# A minibinder against a nucleoplasmin-like protein from Trichomonas vaginalis

The target was a nucleoplasmin-like domain-containing protein from Trichomonas vaginalis, possibly a single domain of it, and the starting design was a 72-residue minibinder. All structures and binding effects described here were inferred by computation, and none was observed in an experiment.

Target sequence: METITIPYGKKVKVTVPSDSETTLTINGAAISVEKEIPTSGRVVIYLSSIQNGKAGPEIAIAPLTIGKAETCKLDYIFEPTNQFILSTKGDKIDVVVHTYLMNFEKPEIEILE

Starting design: SRPGRVLQFVEIERREYVKDGGKDVLEVEVAAFYREGGRPRKVTFYVLVAPDASDAEIQRVALETARKVLAL

Modelled complex:
């Protein structure tokens, strides 16, 4: 399992390895505890697939609220070579997304500006 | 596997009025039910609509967004 941090204000591009024997699953998300967390706040995680070199529409996949809903289960599946972008909108809150890929394989992760 | 995804229907699971960037919005949790390779599948996503959106508008946006989700 790999944990991907999405810093506030950043977009994170993820690439499923071309030699992967299986799919990548996004199976969860949570508010990051790596840094000091505000006492209240809301953030929404967005997902967009990249197809033919272009990012598609952003889909709201996880609204998270400090003190109320700080984690959620997800079930988004991507094939080898697929690329997608994770981002957030809302308060200044970092989030993490949990992914699964078999055989100790790891996706390529690139933080965009 | 690689079979196409065929949307069957969407279901509104929950609605909640929230503040999004200081503005009132209606947050709608949607489940899309679809088939892939003959297998039934479900995916959950969210749409943010005007707080006075009608049920018909909510359904329309949910369907439109589900098609985008299935194209991910």
């Amino acid at each position: 399992m790999e944990t991907i941090t999405i810093p506030y204000g950043k977009k994170v591009k993820v690439t499923v390895p071309s030699d992967s024997e299986t799919t990548l699953t996004i199976n969860g998300a949570a508010i990051s505890v790596e840094k000091e967390i505000p006492t209240s706040g809301r953030v929404v995680i967005y997902l967009s697939s990249i197809q033919n070199g272009k990012a598609g529409p952003e889909i709201a996949i996880a609204p998270l609220t400090i003190g109320k809903a700080e984690t959620c289960k997800l079930d988004y599946i991507f094939e080898p070579t697929n690329q997608f972008i994770l981002s957030t909108k809302g308060d200044k809150i970092d989030v993490v997304v949990h992914t699964y890929l078999m055989n100790f394989e790891k996706p390529e992760i690139e933080i965009l500006e | 596997s690689r079979p196409g995804r065929v949307l069957q229907f969407v279901e509104i699971e929950r609605r909640e009025y929230v503040k999004d960037g200081g503005k009132d919005v209606l947050e709608v949790e949607v489940a899309a039910f679809y088939r892939e390779g003959g297998r039934p599948r479900k995916v959950t996503f969210y749409v943010l609509v005007a707080p006075d959106a009608s049920d018909a508008e909510i359904q329309r946006v949910a369907l439109e967004t589900a098609r985008k989700v299935l194209a991910l």

The binder's third strand lay against the target's strands. Its Tyr46 made a backbone-to-backbone hydrogen bond with target Ala60 and rested on Ala60, Ile61 and Pro63, while binder Val43 and Thr44 met target Tyr76. On the first two strands, binder Asp20 and Glu27 formed salt bridges with target Arg42, Val18 leaned on that arginine, and Glu16 paired with target Lys68.

From the helix, the binder's own Lys68 touched target Pro57, Val69 touched Ile59, and Ala71 made a backbone hydrogen bond to Gln51. Binder Leu72 sat among target Leu47, Ser48, Ser49, Ile59, Tyr76 and Phe78. Each candidate was built on the running best and compared with it.

## The first strand and the loop beside it

Candidate D20H+V43L was a predicted improvement on the starting design. At the end of the binder's first strand, Asp20 gave up its salt bridge with target Arg42, and the histidine settled against target Val44 and Lys89. On the third strand, Leu43 kept the contact with target Tyr76, and elsewhere binder Arg2 gained a hydrogen bond to the backbone of target Ile77. Larger side chains may have covered the surface better, though neither change was tested alone. This became the running best.

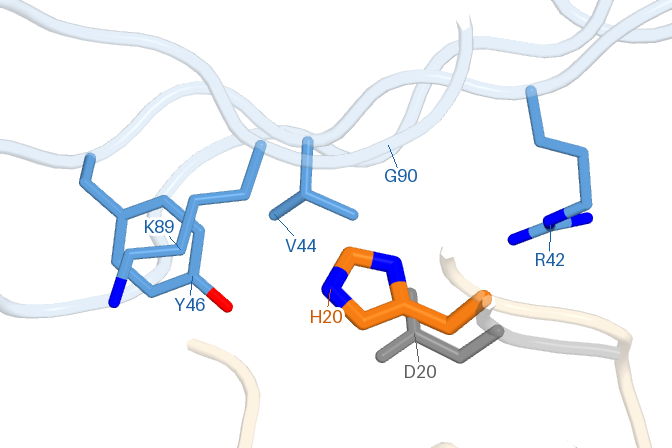
D20H beside target Arg42, Val44 and Lys89, with the old side chain in gray, the new one in orange and target residues in blue. Throughout, dashed lines are the polar contacts of just the one model drawn; a bond that most other predictions lack is treated as absent in the text.

After G21H, the predicted affinity for the target was lower. Gly21, in the binder loop after the first strand, had only grazed target Gly90, and the histidine did no more than brush Tyr8 and Gly90. The ring probably restricted a flexible loop while earning little in return. The change was dropped.

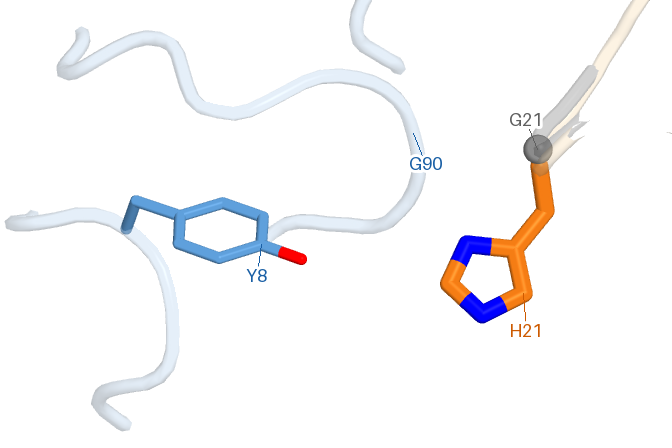
G21H near target Tyr8 and Gly90.

In summary, G21E was a predicted improvement. Where glycine had hardly reached the target, glutamate lay against target Lys89. No salt bridge appeared, but a negative side chain next to a lysine could plausibly benefit from electrostatic attraction. Glu21 joined the running best.

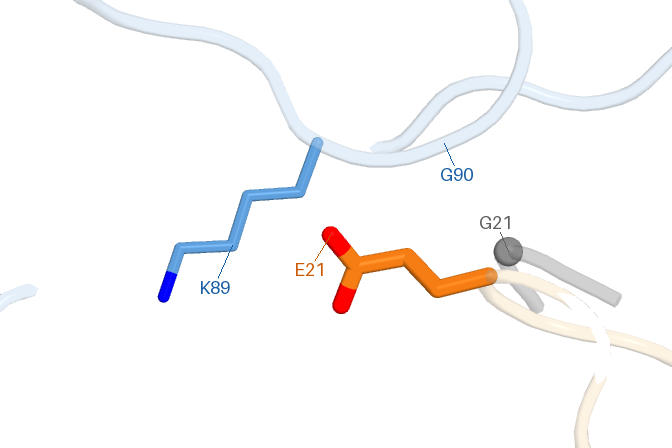
G21E with target Lys89 and Gly90.

## The loop, the third strand and the helix

For E21R+Y46H+A71V, the computation gave much weaker binding. The candidate could not be placed reliably on the target, so its contacts were unknown. Previously, binder Glu21 had lain on target Lys89, Tyr46 had covered Ala60, Ile61 and Pro63, and Ala71 had bonded to Gln51. Reversing the charge beside the lysine and putting a smaller, more polar ring on a nonpolar patch were both plausible causes. The running best stood.

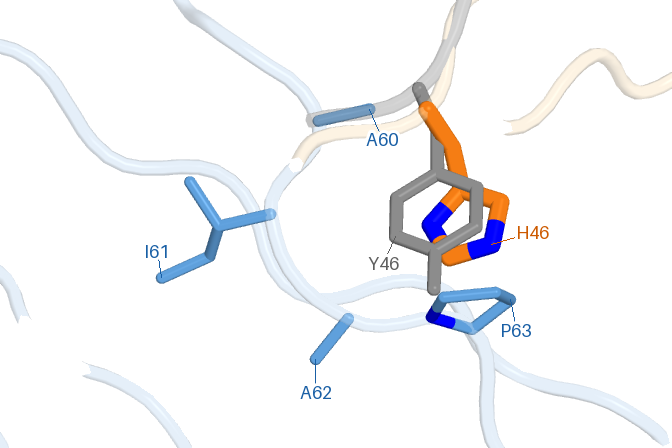
Y46H, overlaid on the earlier design's pose, with target Ala60, Ile61, Ala62 and Pro63.

Candidate H20Y+K68R+A71Q was a large predicted regression from the running best. Binder Tyr20 left the histidine's place against target Val44 and Lys89 to lie along target Arg42, Val43 and Val44, with a hydrogen bond to Arg42. On the helix, Arg68 still touched target Pro57 and Gln71 kept the backbone bond to Gln51. Losing the Lys89 contact may have mattered, but the contacts did not account for so large a drop. None of the changes was kept.

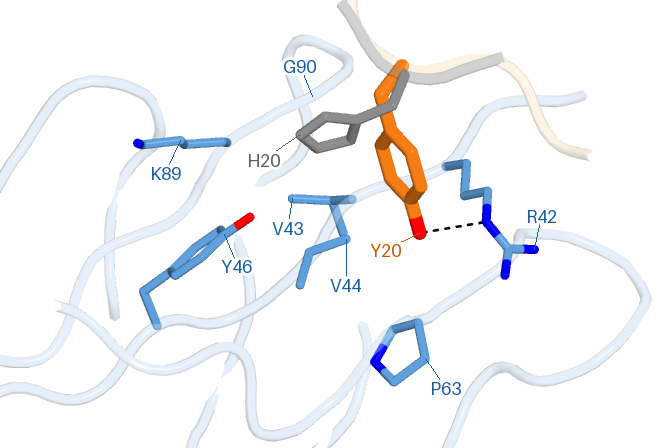
H20Y among target Arg42, Val43, Val44 and Lys89.

After V18I+E21Y+T44S, the expected affinity was far lower. Binder Ile18 still leaned on target Arg42, and Ser44 retained the backbone hydrogen bond to Tyr76. Tyr21 covered target Lys89 and Gly90 but lacked the glutamate's charge, and binder Leu72 lost touch with target Ser48. Serine also favors a strand less than threonine does, so several explanations remained open. The candidate was discarded.

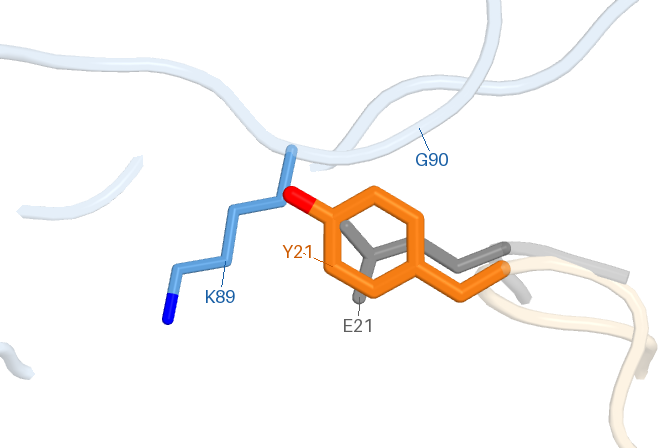
E21Y with target Lys89 and Gly90.

Overall, E21W+K68W+A71T was a major predicted setback. Each new binder residue kept its predecessor's partner on the target: Trp21 met Lys89, Trp68 met Pro57, and Thr71 bonded through the backbone to Gln51. Binder Thr65 gained contact with target Ile59, while Leu72 again slipped off Ser48. The missing negative charge or a helix displaced by bulkier side chains could have been responsible. The running best was retained.

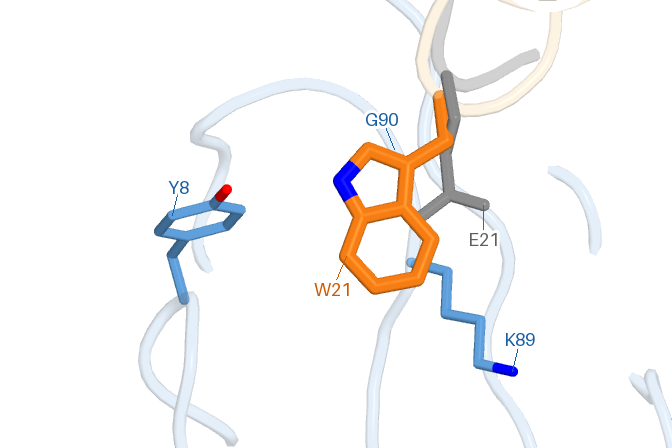
E21W near target Tyr8, Lys89 and Gly90.

Computed binding for E16V+E21K+L43V was much weaker, and no trustworthy bound arrangement emerged. Valine removed the charge that had paired binder Glu16 with target Lys68, lysine put a positive charge where Glu21 had faced Lys89, and position 43 returned to the smaller valine at target Tyr76. The two charge changes looked chemically unfavorable, but their shares could not be separated. All three changes were left behind.

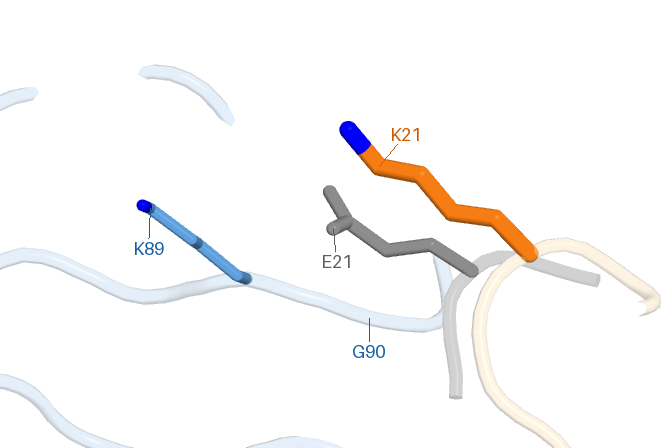
E21K, overlaid on the earlier design's pose, beside target Lys89 and Gly90.

## The helix and the chain ends

Candidate S1N+K68Q showed essentially no predicted change from the running best. The binder's first residue had no lasting target contact as either serine or asparagine. On the helix, glutamine rested on target Pro57 as lysine had, suggesting that this contact did not need a positive charge. Neither change was adopted.

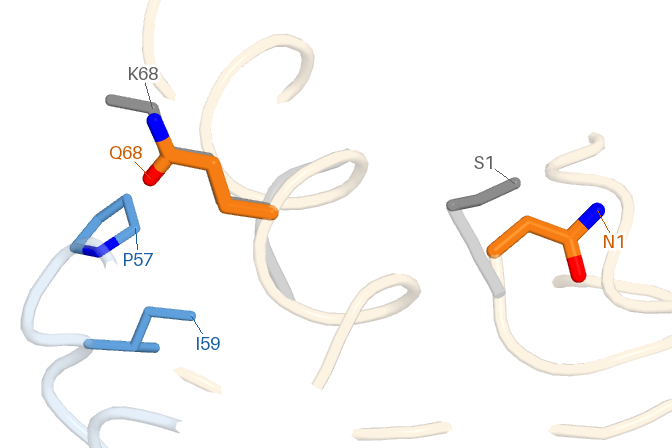
K68Q and S1N, with target Pro57 and Ile59.

After K68Q+A71Q, the modelled affinity was about the same. Binder Gln68 again stayed on target Pro57, and Gln71 preserved the backbone hydrogen bond to Gln51. Such a bond can be indifferent to the side chain, which probably explained the tolerance at position 71. The result also made A71Q a less likely cause of the drop with H20Y+K68R+A71Q. The running best stayed in place.

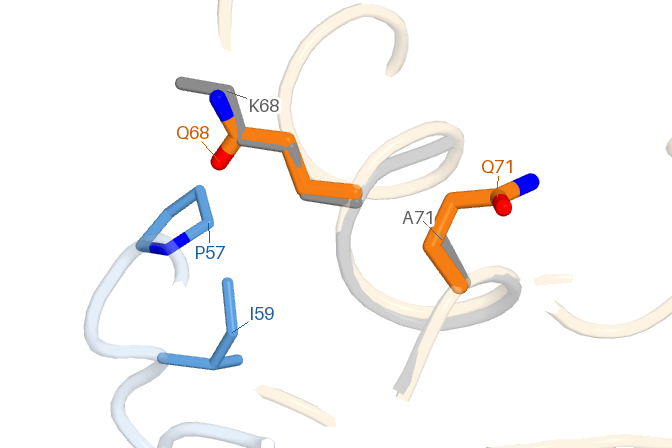
K68Q and A71Q, with target Pro57 and Ile59.

The summary for V18Q+V69W was a large predicted setback. Binder Gln18 stayed on target Arg42 and added a hydrogen bond to it. Val69 had touched target Ile59, whereas tryptophan spread over Leu47, Ser48, Ser49, Ile59 and Tyr76, the surface occupied by binder Leu72. Binder Phe45 and Thr65 gained contact with Ile59, but Leu72 lost Leu47 and Ser48, and Ala71 lost its bond to Gln51. The tryptophan appeared to crowd out the end of the helix, although it was not tested alone. The pair was rejected.

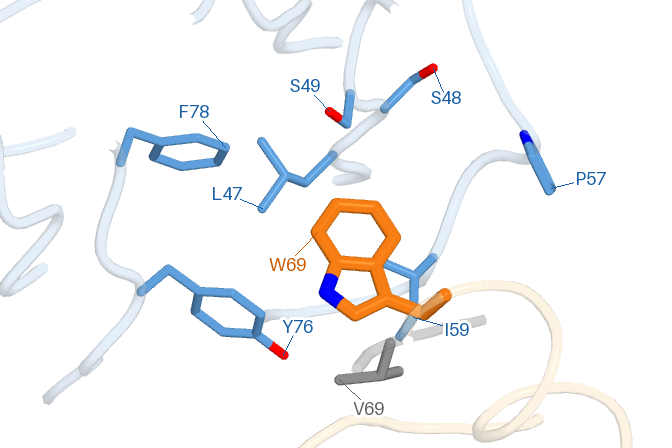
V69W among target Leu47, Ser48, Ser49, Ile59 and Tyr76.

## The binder's sheet and its neighbors at the interface

For Y34F+L48H+K68Q, the computation gave tighter binding. Position 34, on the binder's second strand, made no sustained contact with either ring. On the third strand, Leu48 had only skimmed target Tyr46, whereas His48 lay against target Val44. Binder His20 gained a hydrogen bond to target Tyr46, and Gln68 reached Ile59 as well as Pro57. Since K68Q had been part of two neutral candidates, a better fit around the histidines was a reasonable but unproven explanation. All three changes entered the running best.

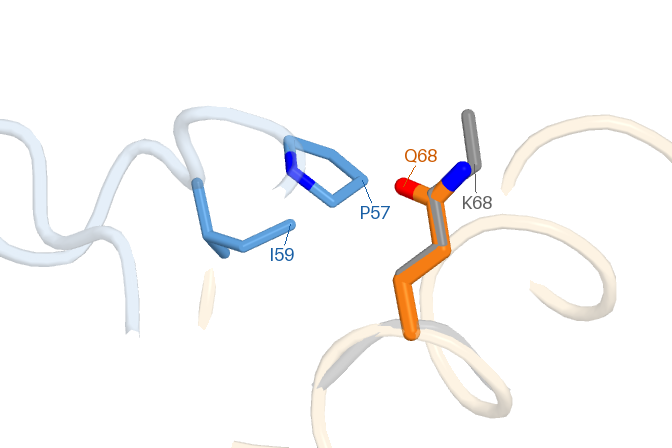
K68Q with target Pro57 and Ile59.

Candidate E27D+Y46R+L72Y was a severe predicted regression, with no dependable placement on the target. Aspartate shortened the binder side chain that had bridged to target Arg42 and touched Pro63. Arginine replaced the ring over target Ala60, Ile61 and Pro63, and tyrosine demanded more room where Leu72 had fitted between Leu47, Ile59 and Tyr76. Any of these could have disrupted the interface, and none was carried forward.

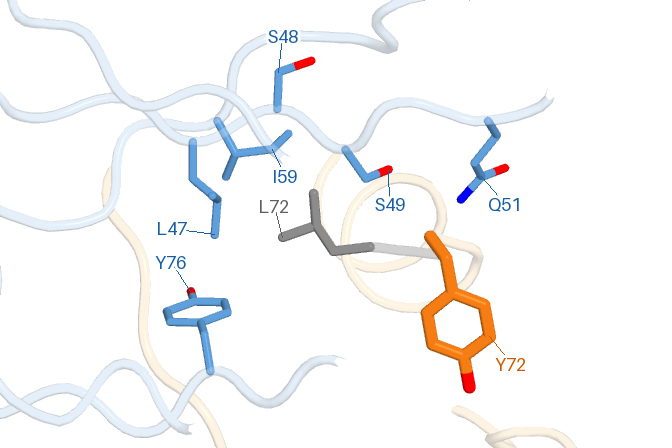
L72Y, overlaid on the earlier design's pose, with target Leu47, Ser48, Ser49, Ile59 and Tyr76.

After S1T+A71T, the predicted affinity was much as before. In the running best, both binder Ser1 and Ala71 made backbone hydrogen bonds to target Gln51, and the threonines kept them. A salt bridge that had formed between binder Arg2 and target Glu79 disappeared with little apparent cost. The changes were not taken up.

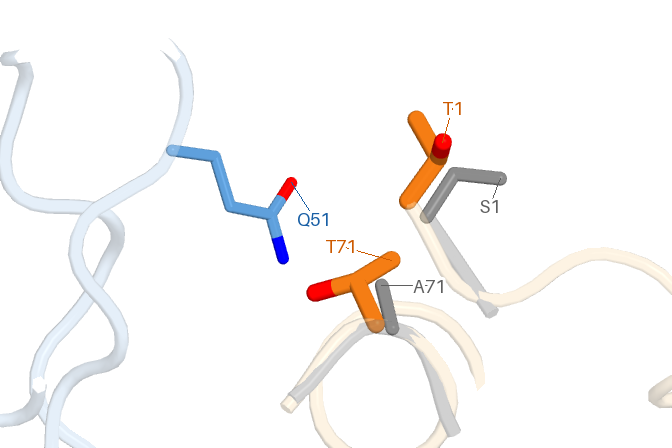
A71T and S1T near target Gln51.

On balance, E21D was a neutral change in the prediction. The shorter aspartate came away from target Lys89 and only grazed Gly90, and the bridge from binder Arg2 to target Glu79 was again lost. This suggested that negative charge in the loop mattered more than direct contact with the lysine. Glu21 remained in the running best.

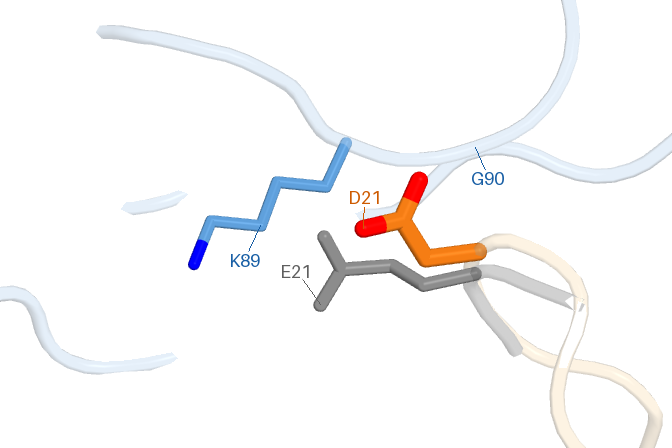
E21D with target Lys89 and Gly90.

Computed binding for F45E+Y46R+L72Q was far weaker. The binder took a different position, in which none of the new residues held a stable target contact. Phe45 had lightly touched target Ile59, Ala60 and Tyr76, Tyr46 had covered the patch around Ile61, and Leu72 had nestled by Leu47. Making all three charged or polar probably removed the nonpolar surface that located the binder. The candidate was set aside.

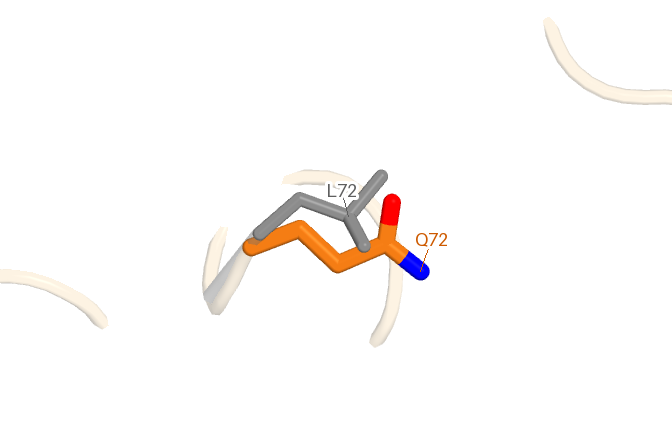
L72Q, with the old binder overlaid on the new pose and no target residue near enough to draw.

Candidate F45Y brought no appreciable predicted change from the running best. On the binder's third strand, tyrosine brushed target Ile59, Ala60 and Tyr76 just as phenylalanine had. The added hydroxyl seemed to be accommodated without finding a useful partner. Phe45 was kept.

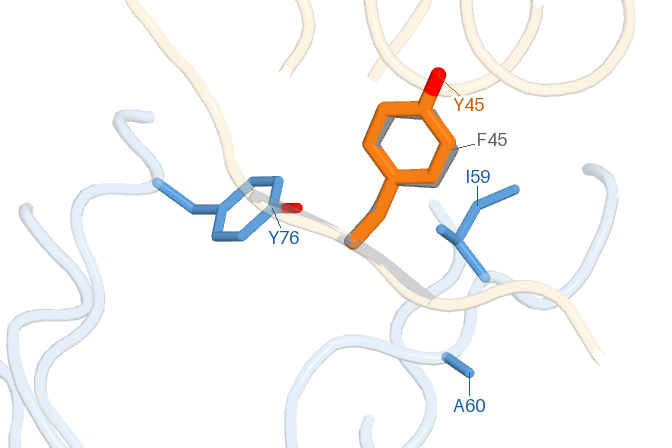
F45Y beside target Ile59, Ala60 and Tyr76.

After E16Q+V18I+E21K, the expected affinity was lower. Binder Glu16 no longer had a persistent target contact, and glutamine merely skimmed target Arg42, while Ile18 leaned on Arg42 as valine had. Lys21 still touched target Lys89 but brought like charges close together. That repulsion was the likeliest cause, consistent with the other variants at position 21, though the change was not isolated. The running best held.

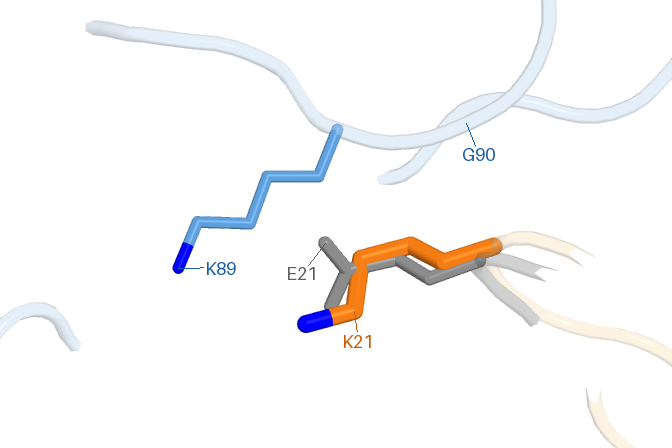
E21K next to target Lys89 and Gly90.

## The resulting interface

The best design overall carried D20H+G21E+Y34F+V43L+L48H+K68Q. It was predicted to bind far better than the start, and its interface was modelled with confidence.

Final design: SRPGRVLQFVEIERREYVKHEGKDVLEVEVAAFFREGGRPRKLTFYVHVAPDASDAEIQRVALETARQVLAL

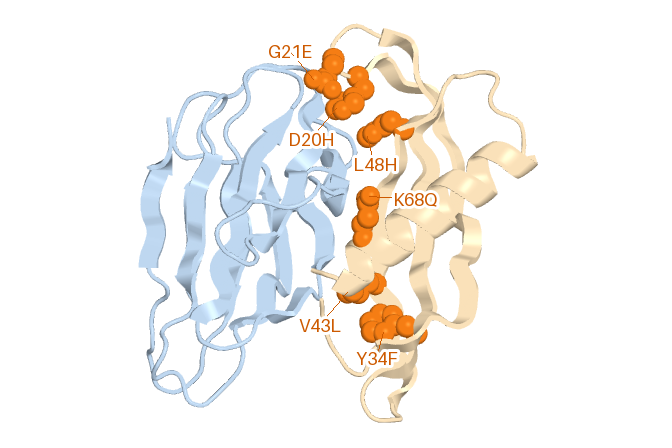
The whole final complex, with the target in pale blue, the binder in pale orange and side chains that differ from the start as orange spheres.

The predictions favored a largely nonpolar center. Binder Tyr46 paired its backbone with target Ala60 and covered Ile61 and Pro63, Leu43 and Thr44 met Tyr76, and Val69 and Leu72 fitted the surface around Ile59. Either phenylalanine or tyrosine served at position 45. Every candidate that replaced Tyr46, Val69 or Leu72 fared much worse, though always with other changes present.

Around that center, the predictions favored an acidic residue at binder position 21, near target Lys89, and this was the only gain traced to a single change. Histidines at binder positions 20 and 48, against target Val44, and Gln68, over Pro57 and Ile59, each arrived in an improving combination. The design also kept binder Val18 and Glu27 against target Arg42, and paired binder Arg41 and Arg2 with target Asp75 and Glu79, although the last of these bridges seemed dispensable. Binder positions 1 and 71 bonded to target Gln51 through the backbone and tolerated the uncharged polar side chains tried.

The features to avoid, according to the predictions, were positive or aromatic side chains at binder position 21, charged or more polar replacements for Tyr46 and Leu72, and added bulk on the helix that pushed Leu72 out of place.